A lone cysteine, lying in a loop just before the start of a helix, marked the site on a glutaredoxin domain-containing protein from Asteroideae against which a nanobody was varied. All structures and outcomes described here came from model predictions, and none from experiment. Residues are numbered sequentially along each chain, not by an antibody scheme.

Target: MSNTKIDDSFSDQWQQWAALSFGYQTALRVKNMVFERPVVVFSKSSCILSHTVKSLFNDFGVNPTIYELDEIARGREIEQALSVLGCSTLPTVFIGGELVGGANEIMSLQLKSGLKPMLIRAGALWV

Starting nanobody: QVQLQESGGGLVQAGGSLRLSCAASGNTGGILAMGWYRQAPGKEREFVAAIMNTGYPSYADSVKGRFTISRDNAKNTVYLQMNSLKPEDTAVYYCASNSGDYWGQGTQVTVSS

A model of the two together, with the target as the first chain:
Amino acid sequence: MSNTKIDDSFSDQWQQWAALSFGYQTALRVKNMVFERPVVVFSKSSCILSHTVKSLFNDFGVNPTIYELDEIARGREIEQALSVLGCSTLPTVFIGGELVGGANEIMSLQLKSGLKPMLIRAGALWV
Amino acid sequence: QVQLQESGGGLVQAGGSLRLSCAASGNTGGILAMGWYRQAPGKEREFVAAIMNTGYPSYADSVKGRFTISRDNAKNTVYLQMNSLKPEDTAVYYCASNSGDYWGQGTQVTVSS
Repeated sequence: MSNTKIDDSFSDQWQQWAALSFGYQTALRVKNMVFERPVVVFSKSSCILSHTVKSLFNDFGVNPTIYELDEIARGREIEQALSVLGCSTLPTVFIGGELVGGANEIMSLQLKSGLKPMLIRAGALWV
Repeated sequence: QVQLQESGGGLVQAGGSLRLSCAASGNTGGILAMGWYRQAPGKEREFVAAIMNTGYPSYADSVKGRFTISRDNAKNTVYLQMNSLKPEDTAVYYCASNSGDYWGQGTQVTVSS
């Protein structure tokens, strides 16, 4: 796949995160997970807030990729890595590989009409 | 510390209605969402409905159009209005908040044919 776009600020952020976490392989795994799909949500199966976030995306016609960290291999390592990135609560939402935050941040974006443009930029929604 | 207290469960005939309540008490300022899970005997617990502190609701596909969740912010209480009940809705209904940090003890709903 030919991709010549280099985002220096984004690359620096991921490199810095990987170095700080000591879990370089885990950081790379998370990077791959969040860039493989337009909308990625990290959650746990008992997380009620994740259902409200999923419902909001579904109302846009977007089906987020949800990783239930209590059900996948090495989910604890991923949760720890997310906490180093500044995401200490679940759900943690990425759109277009960019950290957005949790349920409160997603709802705030919706109220400010910022969510739809972000979904379009990420290729989750077409104009 | 948050305590969740469910009420309103019971026995009802198919096609009937029931209204569940969940009152939150304690340090409730951090609650962003409240809602309901249910667990039938021999089955895994499943999501039913939730409502954000903003009033934004969400529902499982199996209950859309039949159940309505609502919130009274002044009372820190959420309500689940369950209409057109089916035997498949028989379960213990648990109130929950946020990321599963707090749970009620559950209330039994039994729908007889």

The target's Cys47 led into a helix bearing Ile48, Leu49, His51, Thr52, Ser55, Leu56 and Asp59. A second helix contributed Ala103, Asn104 and Met107, and a loop added Thr89 and Leu90. Each mutant was made from the best design so far, termed the reference, which was initially the starting nanobody.

## Mutant 1: G35A

The first mutation modelled was G35A, and it appeared to impair binding. Gly35, in the binder's CDR1, had only grazed the target's Ile48, and the alanine mutant could not be placed on the target with confidence. Even a methyl group may have been too much for the space.

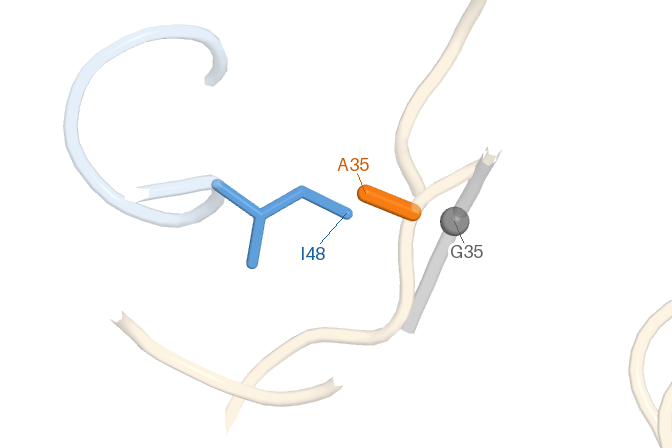
G35A laid onto the reference pose beside the target's Ile48, with the old side chain gray, the new one orange and target residues blue. Here and below, any dashes link polar atoms that lie close in one sampled model; the text goes by what most predictions agree on, which may be fewer bonds.

## Mutant 2: Y56W

Set against the reference, Y56W was indistinguishable in predicted binding. In CDR2, Tyr56 had rested on the target's Leu56 and Met107 and hydrogen-bonded to Asp59. Tryptophan instead hydrogen-bonded to Ser55 and lay against Ser55, Leu56 and Asp59, while the binder's Ser58 gained a bond to the target's His51 backbone. Gains and losses seemingly cancelled, and tyrosine was retained.

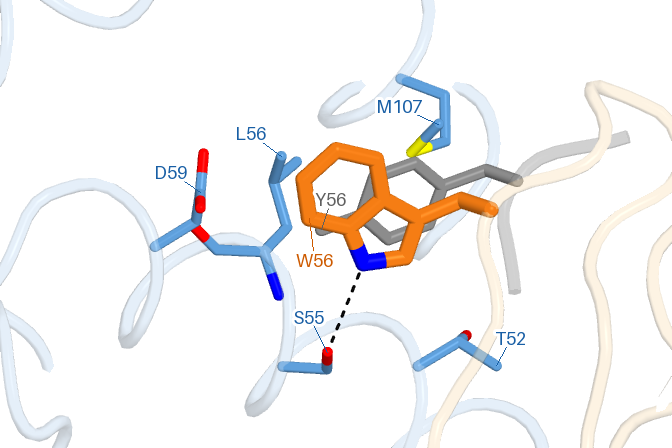
Y56W with the target's Thr52, Ser55, Leu56, Asp59 and Met107.

## Mutant 3: S58D

S58D was expected to bind more weakly than the reference. Ser58 of CDR2 had sat against the target's Thr52, whereas aspartate left no reliable binding pose. A larger, charged group pressed against the helix would plausibly shed water without finding a compensating partner.

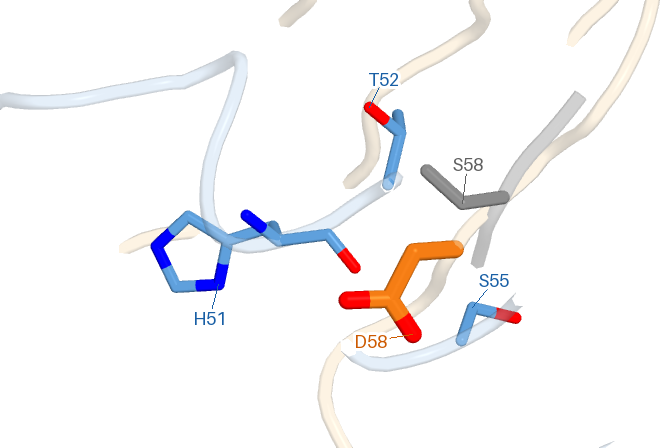
S58D with the target's His51, Thr52 and Ser55.

## Mutant 4: L32W, M34W, M52A, N98V

This combination came out behind the reference in the prediction. The binder's Leu32 had contacted the target's Leu49 and Asn104, Met34 had brushed Ile48, and Met52 had covered Thr52 and Met107. Asn98, in CDR3, had formed backbone hydrogen bonds with Ile48 and Leu49. No dependable pose remained. Added bulk in CDR1 and lost packing in CDR2 were both possible causes, but no mutation could be singled out.

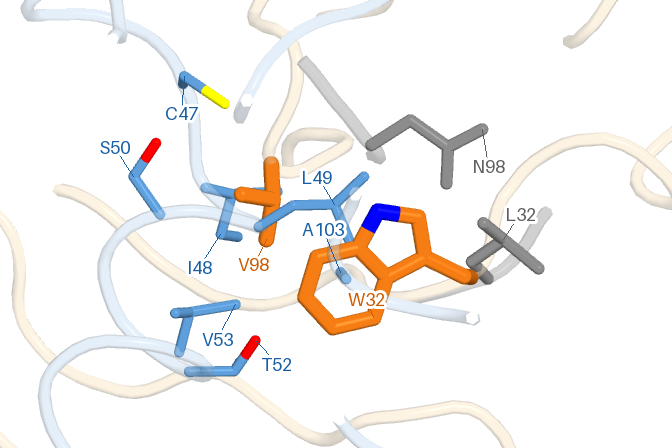
L32W and N98V laid onto the reference pose near the target's Cys47, Ile48, Leu49, Thr52 and Ala103.

## Mutant 5: G35E

G35E probably bound worse, according to the model. The binder's light contact with the target's Ile48 gave way to an uncertain pose. Since small, neutral alanine had also fared worse than glycine, lack of room was a more economical explanation than charge alone.

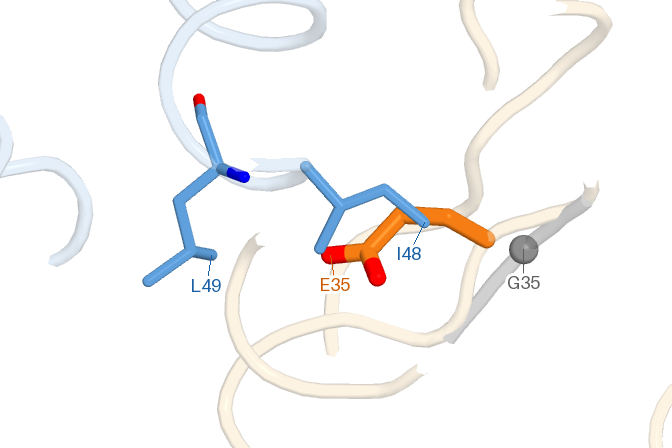
G35E laid onto the reference pose beside the target's Ile48 and Leu49.

## Mutant 6: M52F

When M52F was modelled, it appeared to enhance binding greatly. The binder's methionine had reached the target's Thr52 and Met107; phenylalanine kept both and added Leu49 and Ala103. A broad, rigid ring presumably filled the largely hydrophobic surface between the two helices better than a flexible chain. This mutant became the reference.

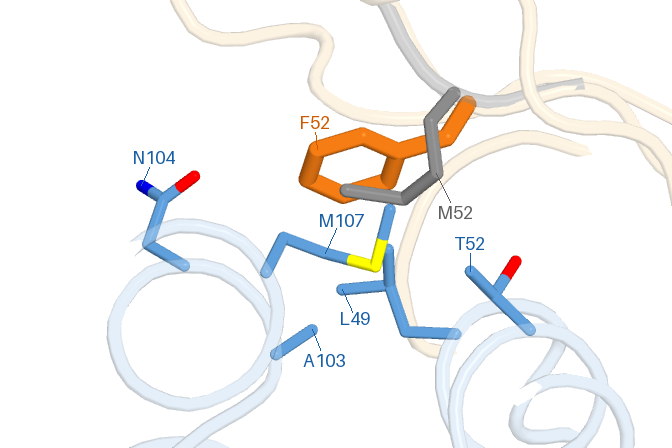
M52F with the target's Leu49, Thr52, Ala103, Asn104 and Met107.

## Mutant 7: Y56P

Compared with the new reference, Y56P was far inferior in computed binding. The binder's Tyr56 by now lay across the target's Thr52, Ser55, Leu56 and Met107, hydrogen-bonding to Asp59 and to the backbone of Ser55 and Leu56. With proline, no convincing complex emerged. Proline offered neither the aromatic surface nor a hydrogen-bond donor, and may also have distorted CDR2.

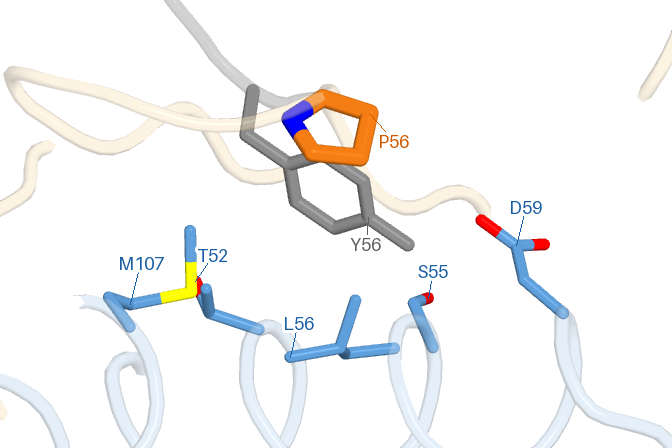
Y56P laid onto the reference pose with the target's Thr52, Ser55, Leu56, Asp59 and Met107.

## Mutant 8: L32H

The model led one to expect much weaker binding from L32H. Leu32 of CDR1 had nestled against the target's Leu49 and Asn104, and the histidine mutant had no well-defined pose. A flat, polar ring was probably a poor substitute for a branched aliphatic chain beside Leu49.

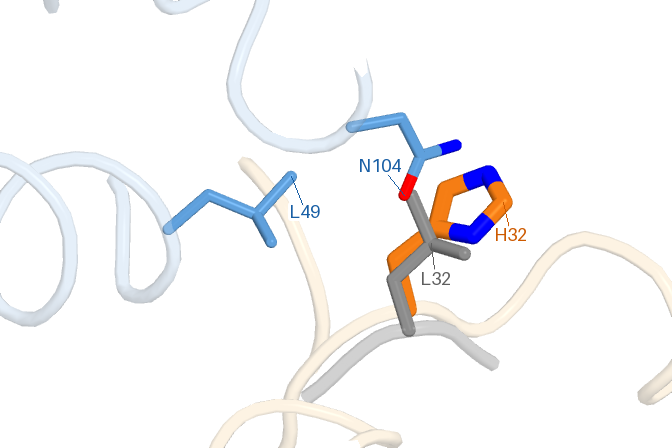
L32H with the target's Leu49 and Asn104.

## Mutant 9: A96T, S97Y, N98D, S99H

These CDR3 mutations together were predicted to come out ahead of the reference. The binder's positions 96 and 97 only skimmed the target's Ile48, before and after. Asp98 preserved the backbone hydrogen bonds of Asn98 to Ile48 and Leu49, along with its packing on Leu49. His99 kept the serine's bond to the Leu90 backbone, and added contact with Thr89 and a bond from its own backbone to Ser46.

The new contacts arose at position 99, although aspartate might also have suited the partial positive charge at the start of the helix. The gain could be assigned only to the set, which was carried forward whole as the reference.

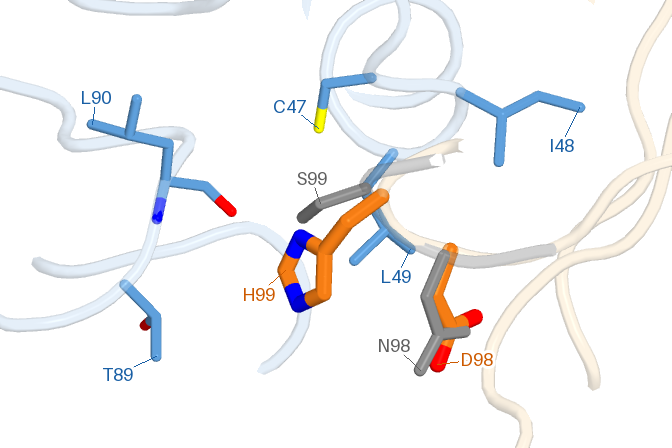
S99H and N98D with the target's Cys47, Ile48, Leu49, Thr89 and Leu90.

## Mutant 10: F52Y

By prediction, F52Y bound about as well as the reference. Both rings at the binder's position 52 packed against the target's Leu49, Thr52 and Met107, and the hydroxyl made no new hydrogen bond. The shared ring was apparently what mattered, and phenylalanine stayed.

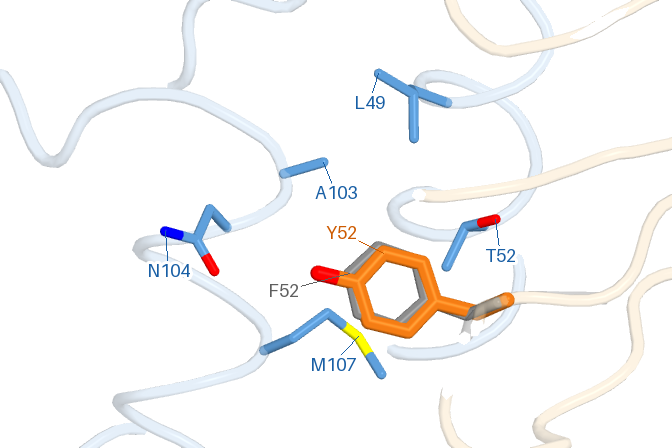
F52Y with the target's Leu49, Thr52, Ala103, Asn104 and Met107.

## Mutant 11: M34A, Y56W, Y97F, D98E

Modelled together, these mutations appeared to impair binding severely. The binder's positions 34 and 97 remained marginal to the target's Ile48. Trp56 bonded to Ser55 but lacked the tyrosine's bonds to Asp59 and the helix backbone. Glu98 still touched Leu49, yet lost the backbone bonds to Ile48 and Leu49.

Elsewhere, the binder's Ala33 gained contact with Leu49, but Ser58 lost its bonds to His51 and Ser55, and His99 its bond to Ser46. Because Y56W alone had been neutral in an earlier background, a displaced CDR3 was a reasonable, though unproven, explanation.

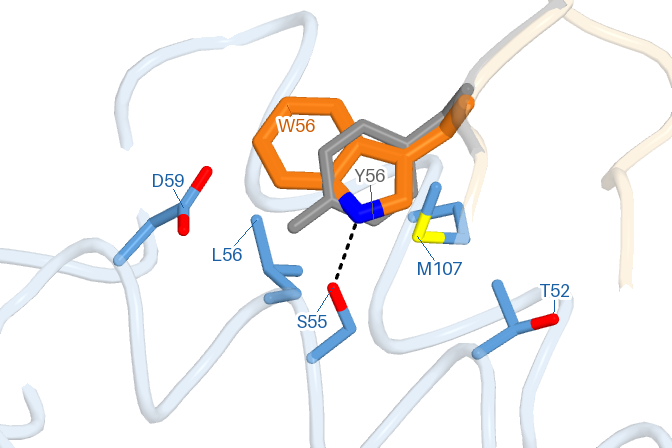
Y56W, one mutation of this set, with the target's Thr52, Ser55, Leu56, Asp59 and Met107.

## Mutant 12: L32E, A33E, S58D, G100A

Measured against the reference by computation, this mutant was markedly inferior. The binder's Leu32 had packed against the target's Leu49 and Asn104, and Ser58 had bonded to Ser55 and the His51 backbone. Ala33 had lain near Ile48, Leu49 and Thr52, and Gly100 near Ser46. No trustworthy pose was obtained. Carboxylates facing this mostly uncharged surface were probably costly, though only S58D had been examined alone, also unfavourably.

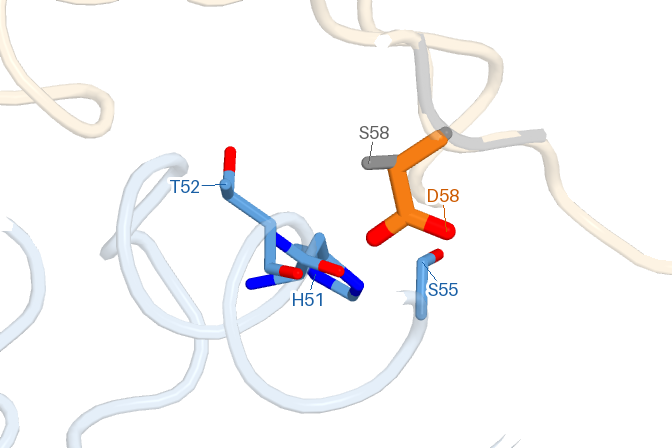
S58D laid onto the reference pose with the target's His51, Thr52 and Ser55.

## Mutant 13: H99N

H99N was expected to bind just as tightly as the reference. Asparagine kept the binder's backbone bond to the target's Ser46 but gave up the contacts with Thr89 and Leu90, while the binder's Phe52 regained contact with Ala103. The histidine side chain thus seemed dispensable, which cautioned against crediting it with the gain in mutant 9. His99 was nonetheless kept.

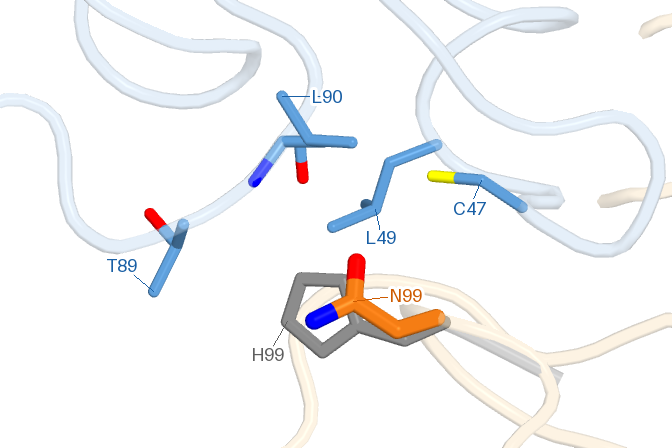
H99N with the target's Cys47, Leu49, Thr89 and Leu90.

## Mutant 14: L32F, F52L, Y56W, Y59F

This set fell far behind the reference in predicted binding. The binder's Phe32 kept the contacts with the target's Leu49 and Asn104, but Leu52 reached only Thr52 and Met107, losing Leu49. Trp56 retained the tyrosine's packing without its hydrogen bonds, Phe59 lost a faint contact with Ser55, and Ser58 no longer bonded to His51 or Ser55. Thinner packing and lost polar contacts across CDR2 may both have contributed.

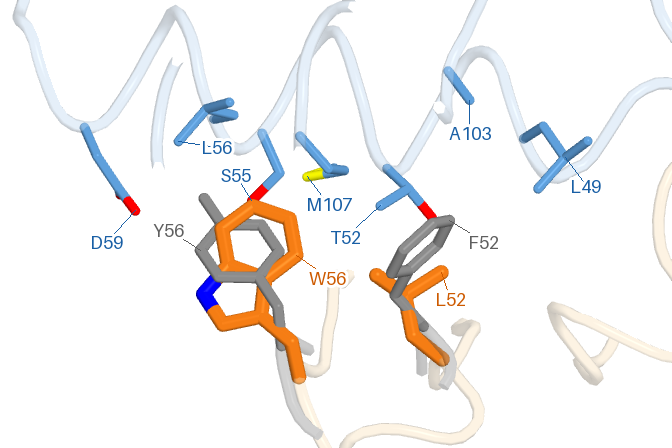
Y56W and F52L with the target's Leu49, Thr52, Ser55, Leu56, Asp59 and Met107.

## Mutant 15: Y56H, Y59F, Y97K, D98P

This mutant probably bound far worse, judging from the model, and had no credible pose. The binder's Tyr59 and Tyr97 had been peripheral, near the target's Ser55 and Ile48 respectively, but Tyr56 and Asp98 had anchored opposite ends of the helix. Histidine may have been too short to reach Asp59, and proline lacks a backbone NH to donate. These effects could not be separated.

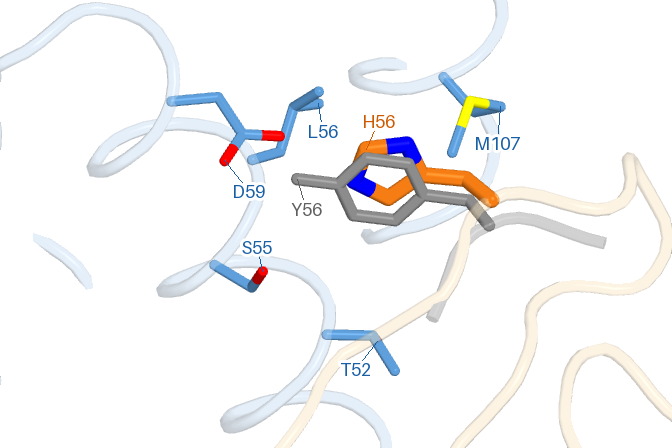
Y56H with the target's Thr52, Ser55, Leu56, Asp59 and Met107.

## Mutant 16: A33M, F52L, S58R, T96I

The modelled effect of these mutations was a large loss of binding, with no pose that could be relied on. The binder's Ala33 and Thr96, both close to the target's Ile48, were enlarged. Leucine removed the ring that had spanned Leu49, Thr52 and Met107, and arginine displaced the serine bonded to His51 and Ser55. Crowding and poorer packing were both plausible, though neither was isolated.

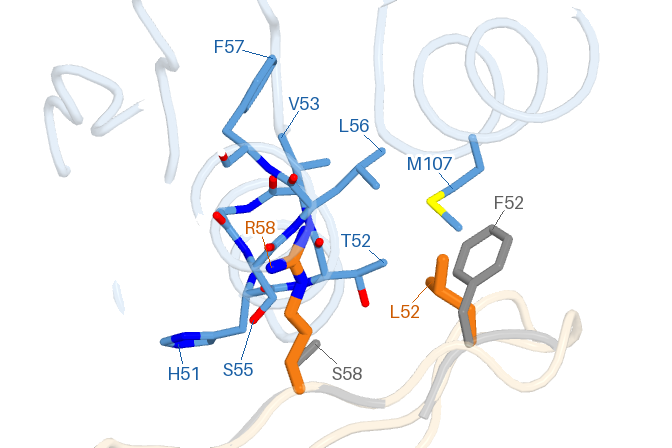
F52L and S58R laid onto the reference pose near the target's His51, Thr52, Ser55, Leu56 and Met107.

## The resulting design and the site's preferences

The best design overall was mutant 9, carrying M52F, A96T, S97Y, N98D and S99H. It was predicted to bind far better than the starting nanobody, with a confidently modelled interface.

Final sequence: QVQLQESGGGLVQAGGSLRLSCAASGNTGGILAMGWYRQAPGKEREFVAAIFNTGYPSYADSVKGRFTISRDNAKNTVYLQMNSLKPEDTAVYYCTYDHGDYWGQGTQVTVSS

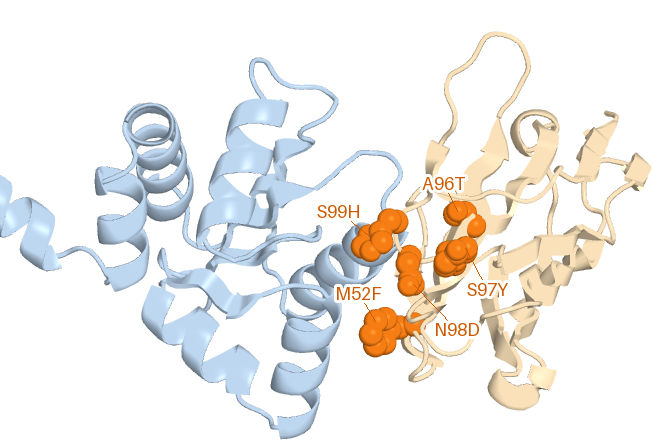
The final complex, with the target pale blue, the binder pale orange and the side chains that differ from the start as orange spheres.

The predictions favoured, most clearly, phenylalanine or tyrosine at binder position 52, covering the target's Leu49, Thr52 and Met107. They also favoured leucine at 32 against Leu49 and Asn104, and a small serine at 58 bonding to His51 and Ser55. Position 56 suited a large aromatic hydrogen-bond donor, with tyrosine reaching Asp59; tryptophan matched it only in the starting background.

In CDR3, the favoured arrangement had backbone bonds from position 98 to the target's Ile48 and Leu49, as aspartate and asparagine both allowed, and from histidine or asparagine at 99 to Ser46. The framework's Tyr37 and Phe47 against the target's His51, and CDR2's Ala50 against Ile48, completed the interface but were never varied.

The predictions argued against replacing the binder's Gly35, and against proline at 56, histidine at 32 and aspartate at 58. On the weaker evidence of combined mutations, they also disfavoured smaller aliphatic residues at 52, arginine at 58, acidic residues at 32 and 33, and any change at 98 that disturbed its backbone bonds to the helix.